# Designing a nanobody against a RelE/ParE family toxin

## The target and its site

What is the target? It is a type II toxin-antitoxin system RelE/ParE family toxin from Bacteroidota, possibly a single domain of the full protein. In such systems, a partner antitoxin holds the toxin in check.

MANSTSFTSTLSSRAQKEITQAWGWYEERQQGLGDRFVKEIIARIHKIEQSPDRHPTRYRYYKETPVPVFPFLIIYRINKRKRTVRIVSIFHTSLNPRKKY

What is the binder? It is a nanobody of 119 residues, numbered sequentially along the chain shown.

Starting design: QVQLVESGGGLVQPGGSLRLSCAASGFPFLLLTMYWVRQAPGKGPEWLSHMSGYSDDAKYTDSVKGRFTISRDNAKNTLYLQMNSLKPDDTAVYYCVARIFTEEPKYYWGQGTQVTVSS

Structure prediction before any mutation:
Amino acid sequence: MANSTSFTSTLSSRAQKEITQAWGWYEERQQGLGDRFVKEIIARIHKIEQSPDRHPTRYRYYKETPVPVFPFLIIYRINKRKRTVRIVSIFHTSLNPRKKY
Amino acid sequence: QVQLVESGGGLVQPGGSLRLSCAASGFPFLLLTMYWVRQAPGKGPEWLSHMSGYSDDAKYTDSVKGRFTISRDNAKNTLYLQMNSLKPDDTAVYYCVARIFTEEPKYYWGQGTQVTVSS
């Protein structure tokens, strides 16, 4: 099922830091829990790549979708010309919503 | 700050087999695309094989296809290269390389492990 959609994803520097911090926190609580967290994110990113316009725009050009099981949102933008998905943030839902964007 | 440590290199006779390992730390392994790269004396680097963390797809260059097998154990944060039917031309320093797929692609290299195929 390789590149049938032709969309590819990249992580922003913010998203990379957020994933690494949350992954480390979960691994300290239970070995393997951080890997499960990352697995859910990867699976959701794949779904975004397959149907990039599926989720509604929440604020300006940003879209968001929940990470199953975990209290995080994936915040992203689509570039249809470049056929890319930019993962802007992996945002913890208990944080101040003003820090989303 | 991805950290990579290769092991398993050594001296082996032609036709023999060897298994390289690469232990990764400092970043979620599932988000790393992992590569094996070798550099023989007097030659440029040759990108042999790679594998993403979320797919079973492995890619190989023609010179090693059918003889080398890349695999990863995501529970152990470890990448492997099984090398069979080794030839003297396979003599090189073998590097483990990790890529974080960001807008500015970042590559992290291990120190390398020497493989020598000789009688």

No laboratory measurements lie behind this account: the structures and the binding outcomes are all computed.

Where does the nanobody sit? The modelled site combines target helices (S13, Q16, I19, T20, W23, D35, V38, K39, I42, H46) with strand residues (S9, T10, L11, R86). In the starting design, F27, P28, L30 and L31 of CDR1 cover the helices, and Y54 of CDR2 reaches I42 and H46. In CDR3, I100 meets Q16, F101 lies against S9 and T10 while its backbone hydrogen-bonds to L11, and E103 forms a salt bridge with R86. This design is the first baseline.

## CDR1 and CDR3, the two main contact loops

What happens when F27I in CDR1 and F101Q in CDR3 are made together?

Result: The variant is a better predicted binder and becomes the baseline. I27 touches the target's Q16, T20 and W23 only lightly, where F27 rested on Q16. Q101 keeps the backbone hydrogen bond to L11 and the contact with T10, but leaves S9. Polar glutamine may suit this partly polar strand edge, though the pair doesn't show which change helps.

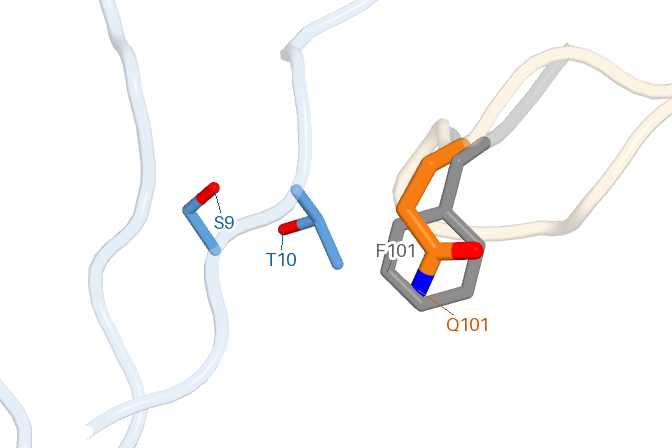
F101Q, with the old side chain in gray, the new one in orange and the target's S9 and T10 in blue. These views use one predicted model apiece and draw its polar contacts as dashes; the text counts only contacts that most of the models share.

What do L31F in CDR1 and E103Q in CDR3 do to that baseline?

Result: The variant is a much poorer predicted binder, so the baseline stands. L31 had nestled against the target's I19, V38 and I42, while E103 paired with R86. The model settles on no reliable placement for the variant, so its new contacts can't be read. Glutamine has no charge to offer R86, which may contribute, but the two changes are not separated.

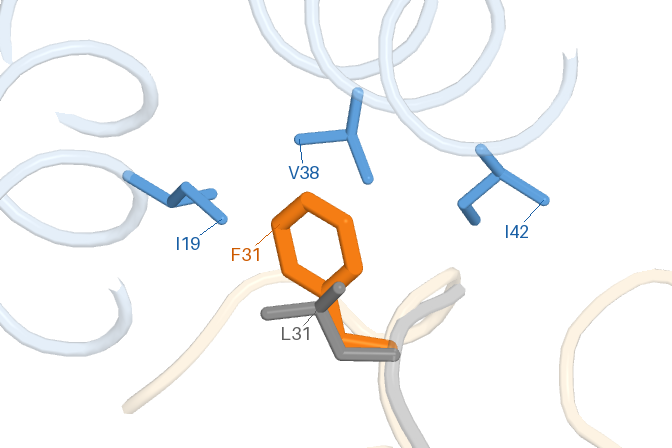
L31F laid onto the earlier design's pose, with the target's I19, V38 and I42.

Does E104P matter, at a CDR3 position with no steady contact of its own?

Result: Yes, the variant ranks higher and is the new baseline. P104 doesn't touch the target steadily either. Next to it, E103 loses its backbone hydrogen bond to L11 and its packing against R86, though the salt bridge with R86 remains. These contacts don't explain the gain.

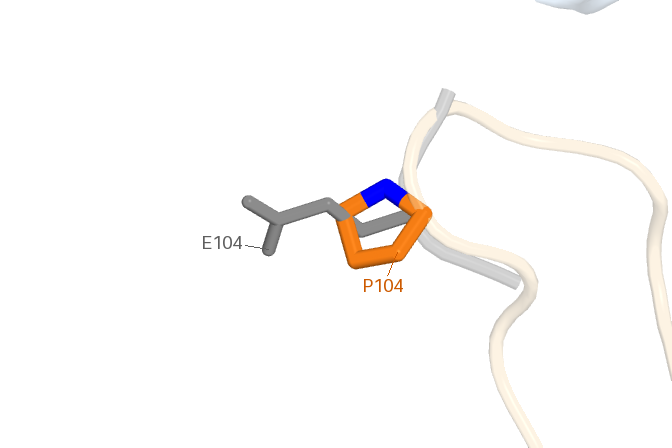
E104P, with no target residue close enough to be drawn.

How does the baseline respond to G26S in CDR1 with T102I in CDR3?

Result: The variant is less likely to bind, by the model, and is not carried forward. S26 keeps only a faint contact with T20, losing W23. I102 still meets the target's L11 and adds Q16, but I100 lets go of both those residues and K106 loses its hydrogen bond to Q16. The larger, greasier side chain at 102 may crowd its neighbours.

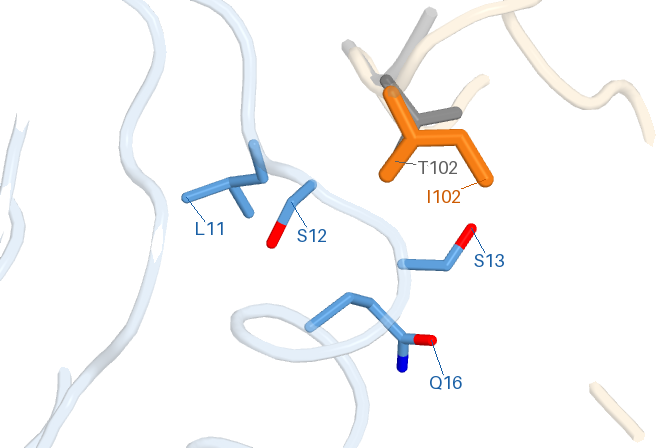
T102I, with the target's L11, S12, S13 and Q16.

What if I27F and P28I change neighbouring CDR1 positions?

Result: The variant ranks far lower, and the baseline is unchanged. F27 still rests on the target's Q16, and I28 holds W23 and V38 while trading T20 for I19. The losses lie in CDR3, where I100 leaves L11 and Q16, and T102 leaves L11. The local contacts alone don't account for so large a drop.

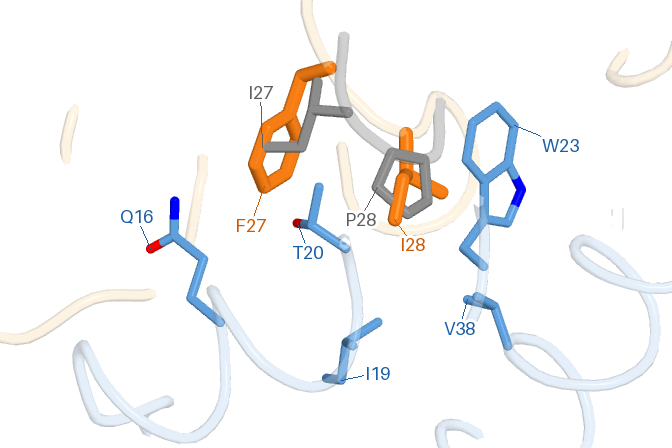
P28I and I27F, with the target's Q16, I19, T20, W23 and V38.

## The CDR1 leucines, L30 and L31

Can L31Y add a polar group to a greasy contact?

Result: This single change gives a much poorer predicted binder, and the baseline stays. L31 sits against the target's V38 and I42; Y31 keeps I42 but swaps V38 for L11. E103 gains a hydrogen bond to T10, while I100 loses L11. Tyrosine's extra bulk and polar hydroxyl probably suit this hydrophobic spot less well.

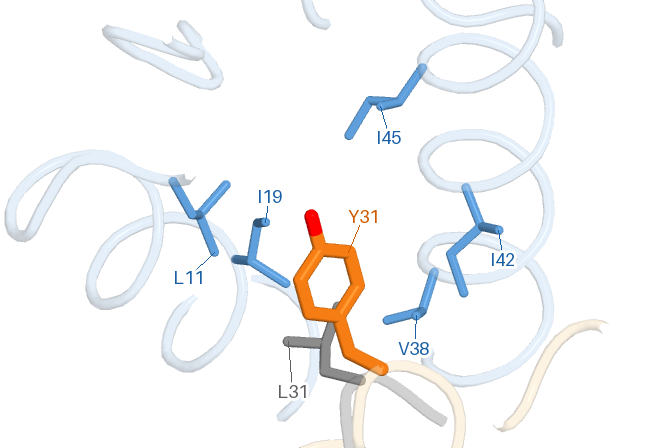
L31Y, with the target's L11, I19, V38, I42 and I45.

Next door, does L30F fill its pocket better?

Result: The variant is far less likely to bind, by the model, so L30 remains. L30 lies along the target's D35, V38 and K39. F30 meets L11, V38 and I42 instead, and the whole pose differs. The bulkier aromatic ring probably can't take leucine's place without disturbing the fit.

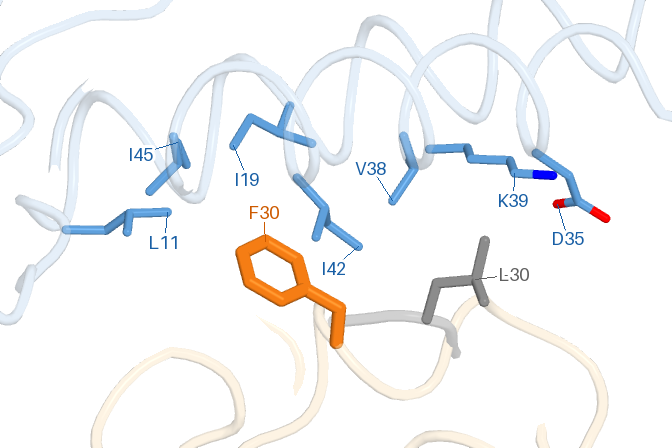
L30F, with the target's L11, I19, D35, V38, K39, I42 and I45.

## CDR3 and its CDR1 neighbours

What do Q101F and E103S do together in CDR3?

Result: The variant ranks lower, and the baseline holds. F101 gains contact with the target's S9 and L11, beside T10, and keeps the backbone hydrogen bond to L11. S103 still touches T10 but gives up the salt bridge with R86. Losing that charge pairing is a plausible cost, though the changes are not tested apart here.

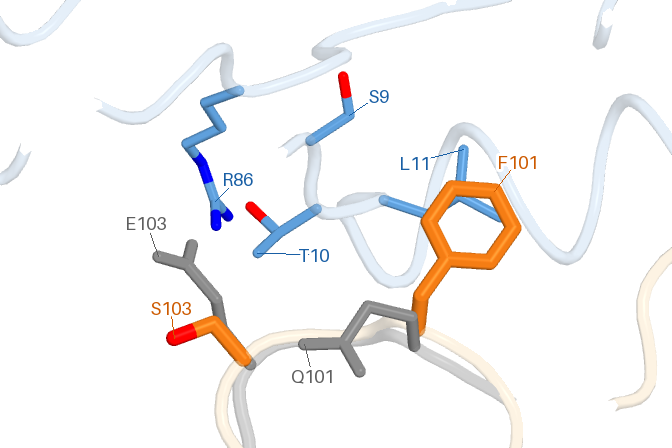
Q101F and E103S, with the target's S9, T10, L11 and R86.

How much side chain does position 30 need, when L30A is joined by Y108Q in CDR3?

Result: The variant is a much poorer predicted binder and is dropped. A30 loses D35 and K39 and only grazes the target's V38 and I42. Y108 had a weak contact with Q16, and Q108 has no steady one; I100 also leaves L11. Alanine is probably too short to fill leucine's space, but Y108Q may add to the loss.

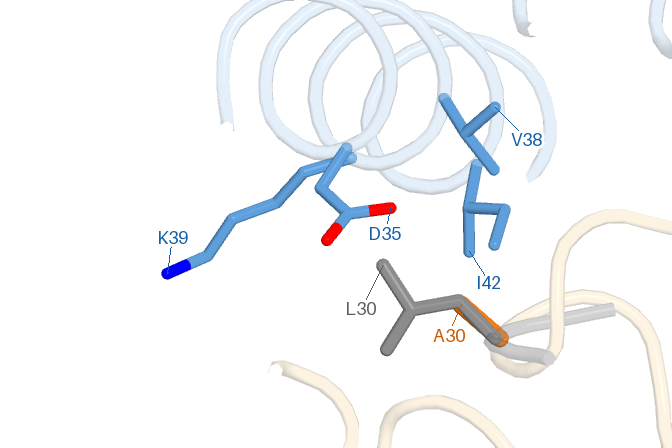
L30A, with the target's D35, V38, K39 and I42.

Does I100Y work at the centre of the CDR3 contact?

Result: No, this lone change ranks far lower, and I100 stays. Y100 still meets the target's L11 and Q16, as I100 does, and T102 even gains Q16. The contact list therefore doesn't explain the drop.

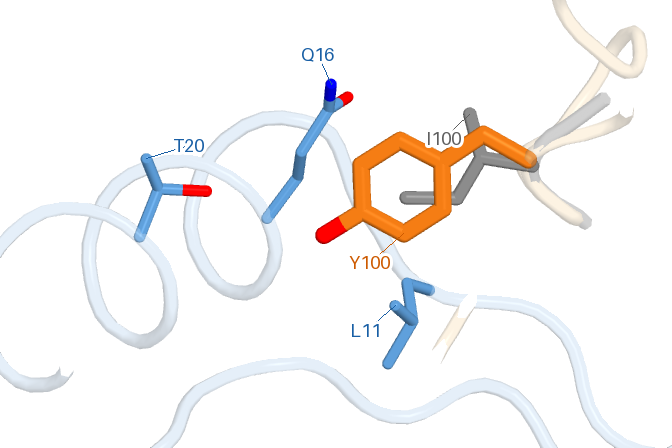
I100Y, with the target's L11, Q16 and T20.

What does a positive charge do at position 31, through L31K?

Result: The variant is far less likely to bind, by the model, and the baseline remains. L31 rests on the target's V38 and I42, whereas K31 has no dependable predicted placement. Burying a charge beside greasy side chains is usually costly, which is a likely reason.

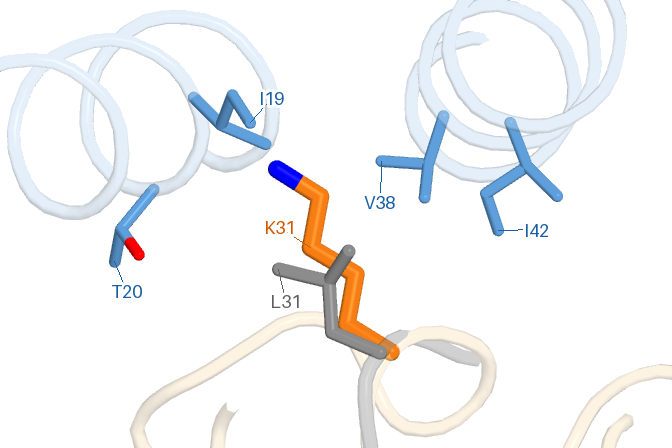
L31K laid onto the earlier design's pose, with the target's I19, T20, V38 and I42.

## CDR2, facing I42 and H46

Is the aromatic ring of Y54 needed, or will Y54L do?

Result: The variant ranks about level with the baseline, which is kept. Y54 touches the target's I42 and H46; L54 holds I42 and loses H46. The greasy contact with I42 may be enough to make up for the missing ring.

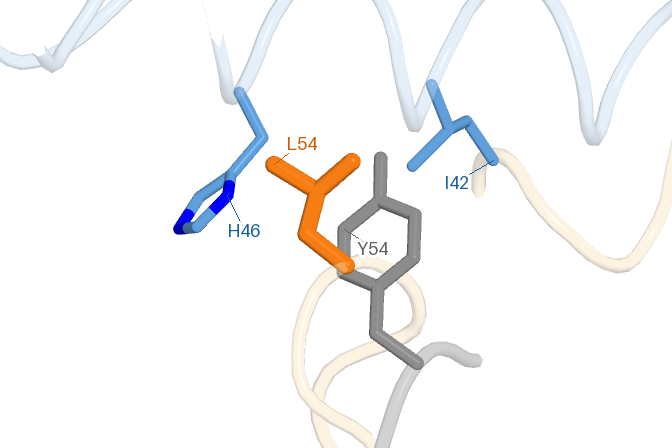
Y54L, with the target's I42 and H46.

What about Y54F, made together with I100Q in CDR3?

Result: The variant is a much poorer predicted binder, and the baseline stands. It has no trustworthy pose, so what replaces Y54's contacts with I42 and H46, or I100's with L11 and Q16, is unknown. Polar glutamine may be a poor partner for the target's L11, but the pair leaves the cause open.

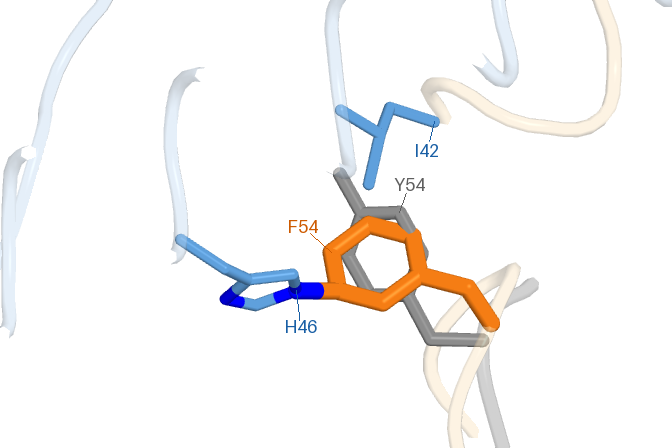
Y54F, with the target's I42 and H46.

## Where CDR1 meets CDR3

What if I27F and Q101F put phenylalanine at both positions again, now with P104 present?

Result: The variant ranks far lower and is set aside. F27 still sits on the target's Q16, and F101 keeps its backbone hydrogen bond to L11 but loses T10. Elsewhere P28 leaves T20 and I100 leaves L11. The greasy ring at 101 may suit the polar strand edge poorly, though the changes come as a pair.

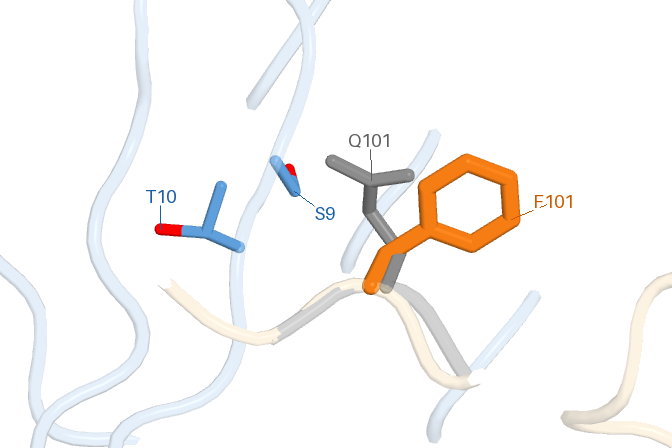
Q101F, with the target's S9 and T10.

Can L30P and T102V be accommodated together?

Result: They make the variant far less likely to bind, by the model, and the baseline stays. P30 keeps the target's V38 but gives up D35 and K39. V102 holds L11 and adds Q16, while I100 loses L11 and K106 loses its hydrogen bond to Q16. Proline's smaller reach may leave leucine's space partly empty.

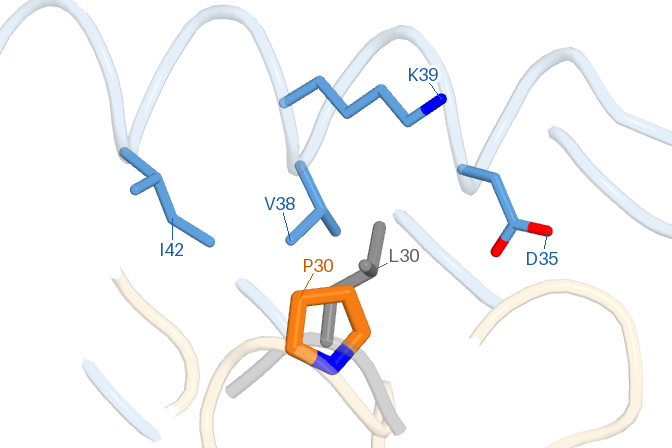
L30P, with the target's D35, V38, K39 and I42.

What do P28M in CDR1 and T102N in CDR3 do?

Result: The variant is a much poorer predicted binder, so neither change is kept. P28 had covered the target's T20, W23 and V38, and T102 had touched L11. No credible pose replaces them, so the contacts can't say which change does the harm.

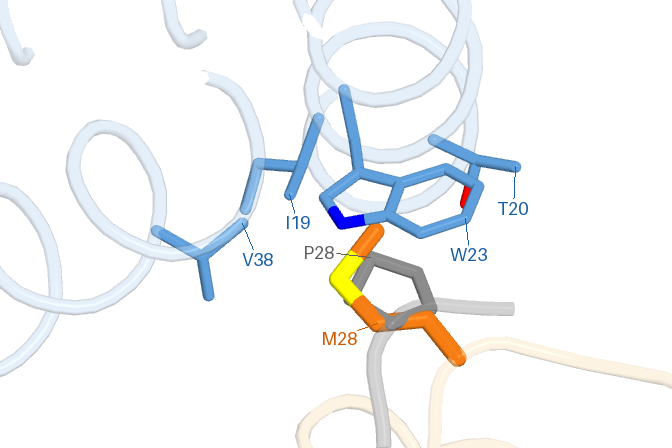
P28M, with the target's I19, T20, W23 and V38.

How do L30T and T102M fare as a pair?

Result: The variant ranks lower, and the baseline is retained. T30 only skims the target's V38 and I42, having lost D35 and K39. M102 reaches L11, S13 and Q16, but L31 leaves I42, I100 leaves L11 and K106 loses its hydrogen bond to Q16. Threonine, shorter and more polar than leucine, probably fills the space at 30 less well.

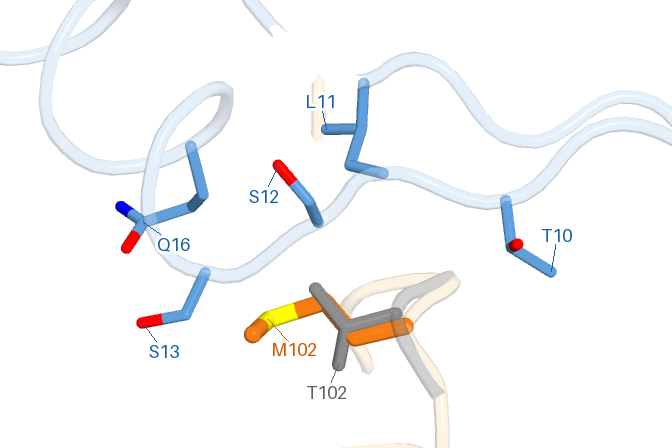
T102M, with the target's T10, L11, S12, S13 and Q16.

Which design is best overall? It is the starting design with F27I, F101Q and E104P, and it is a far better predicted binder than the start, with a moderately confident interface.

Final design: QVQLVESGGGLVQPGGSLRLSCAASGIPFLLLTMYWVRQAPGKGPEWLSHMSGYSDDAKYTDSVKGRFTISRDNAKNTLYLQMNSLKPDDTAVYYCVARIQTEPPKYYWGQGTQVTVSS

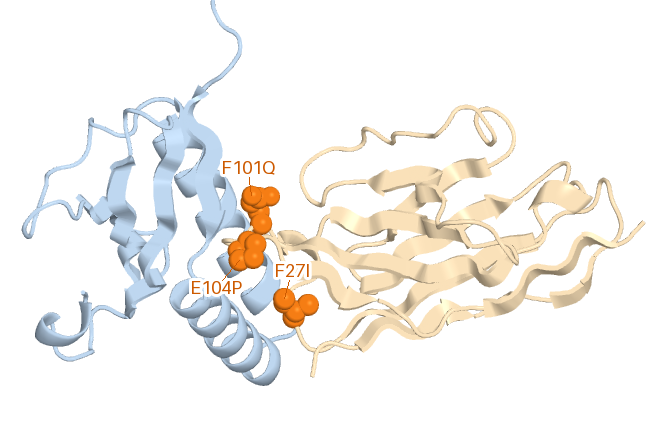
The whole final complex, with the target in pale blue, the binder in pale orange and the side chains that differ from the start as orange spheres.

## What this target wants from a binder

Which positions carry the interface? The predictions favor leucine at 30 and 31, against the helix residues around V38 and I42. At 31, tyrosine and lysine each fail alone; at 30, phenylalanine does. Smaller or more polar choices at 30 also rank lower, though always with a partner change. I100 belongs with this core: tyrosine there ranks far lower even with its contacts kept.

What suits the edges? Position 54 seems more forgiving, since leucine matches tyrosine. Q101 beside T10 and an acid at 103 facing R86 look favorable, but changes at both were only tried in pairs. The same doubt covers I27, P28 and T102, where every replacement tried on the later baselines came in a losing pair. P104 helps on its own, for reasons the contacts don't show.

What should be avoided? The predictions disfavor bulk or charge at the leucines, and they warn against judging a change by its own contacts alone: several variants gain a touch at one residue while I100 or K106 loses its hold nearby.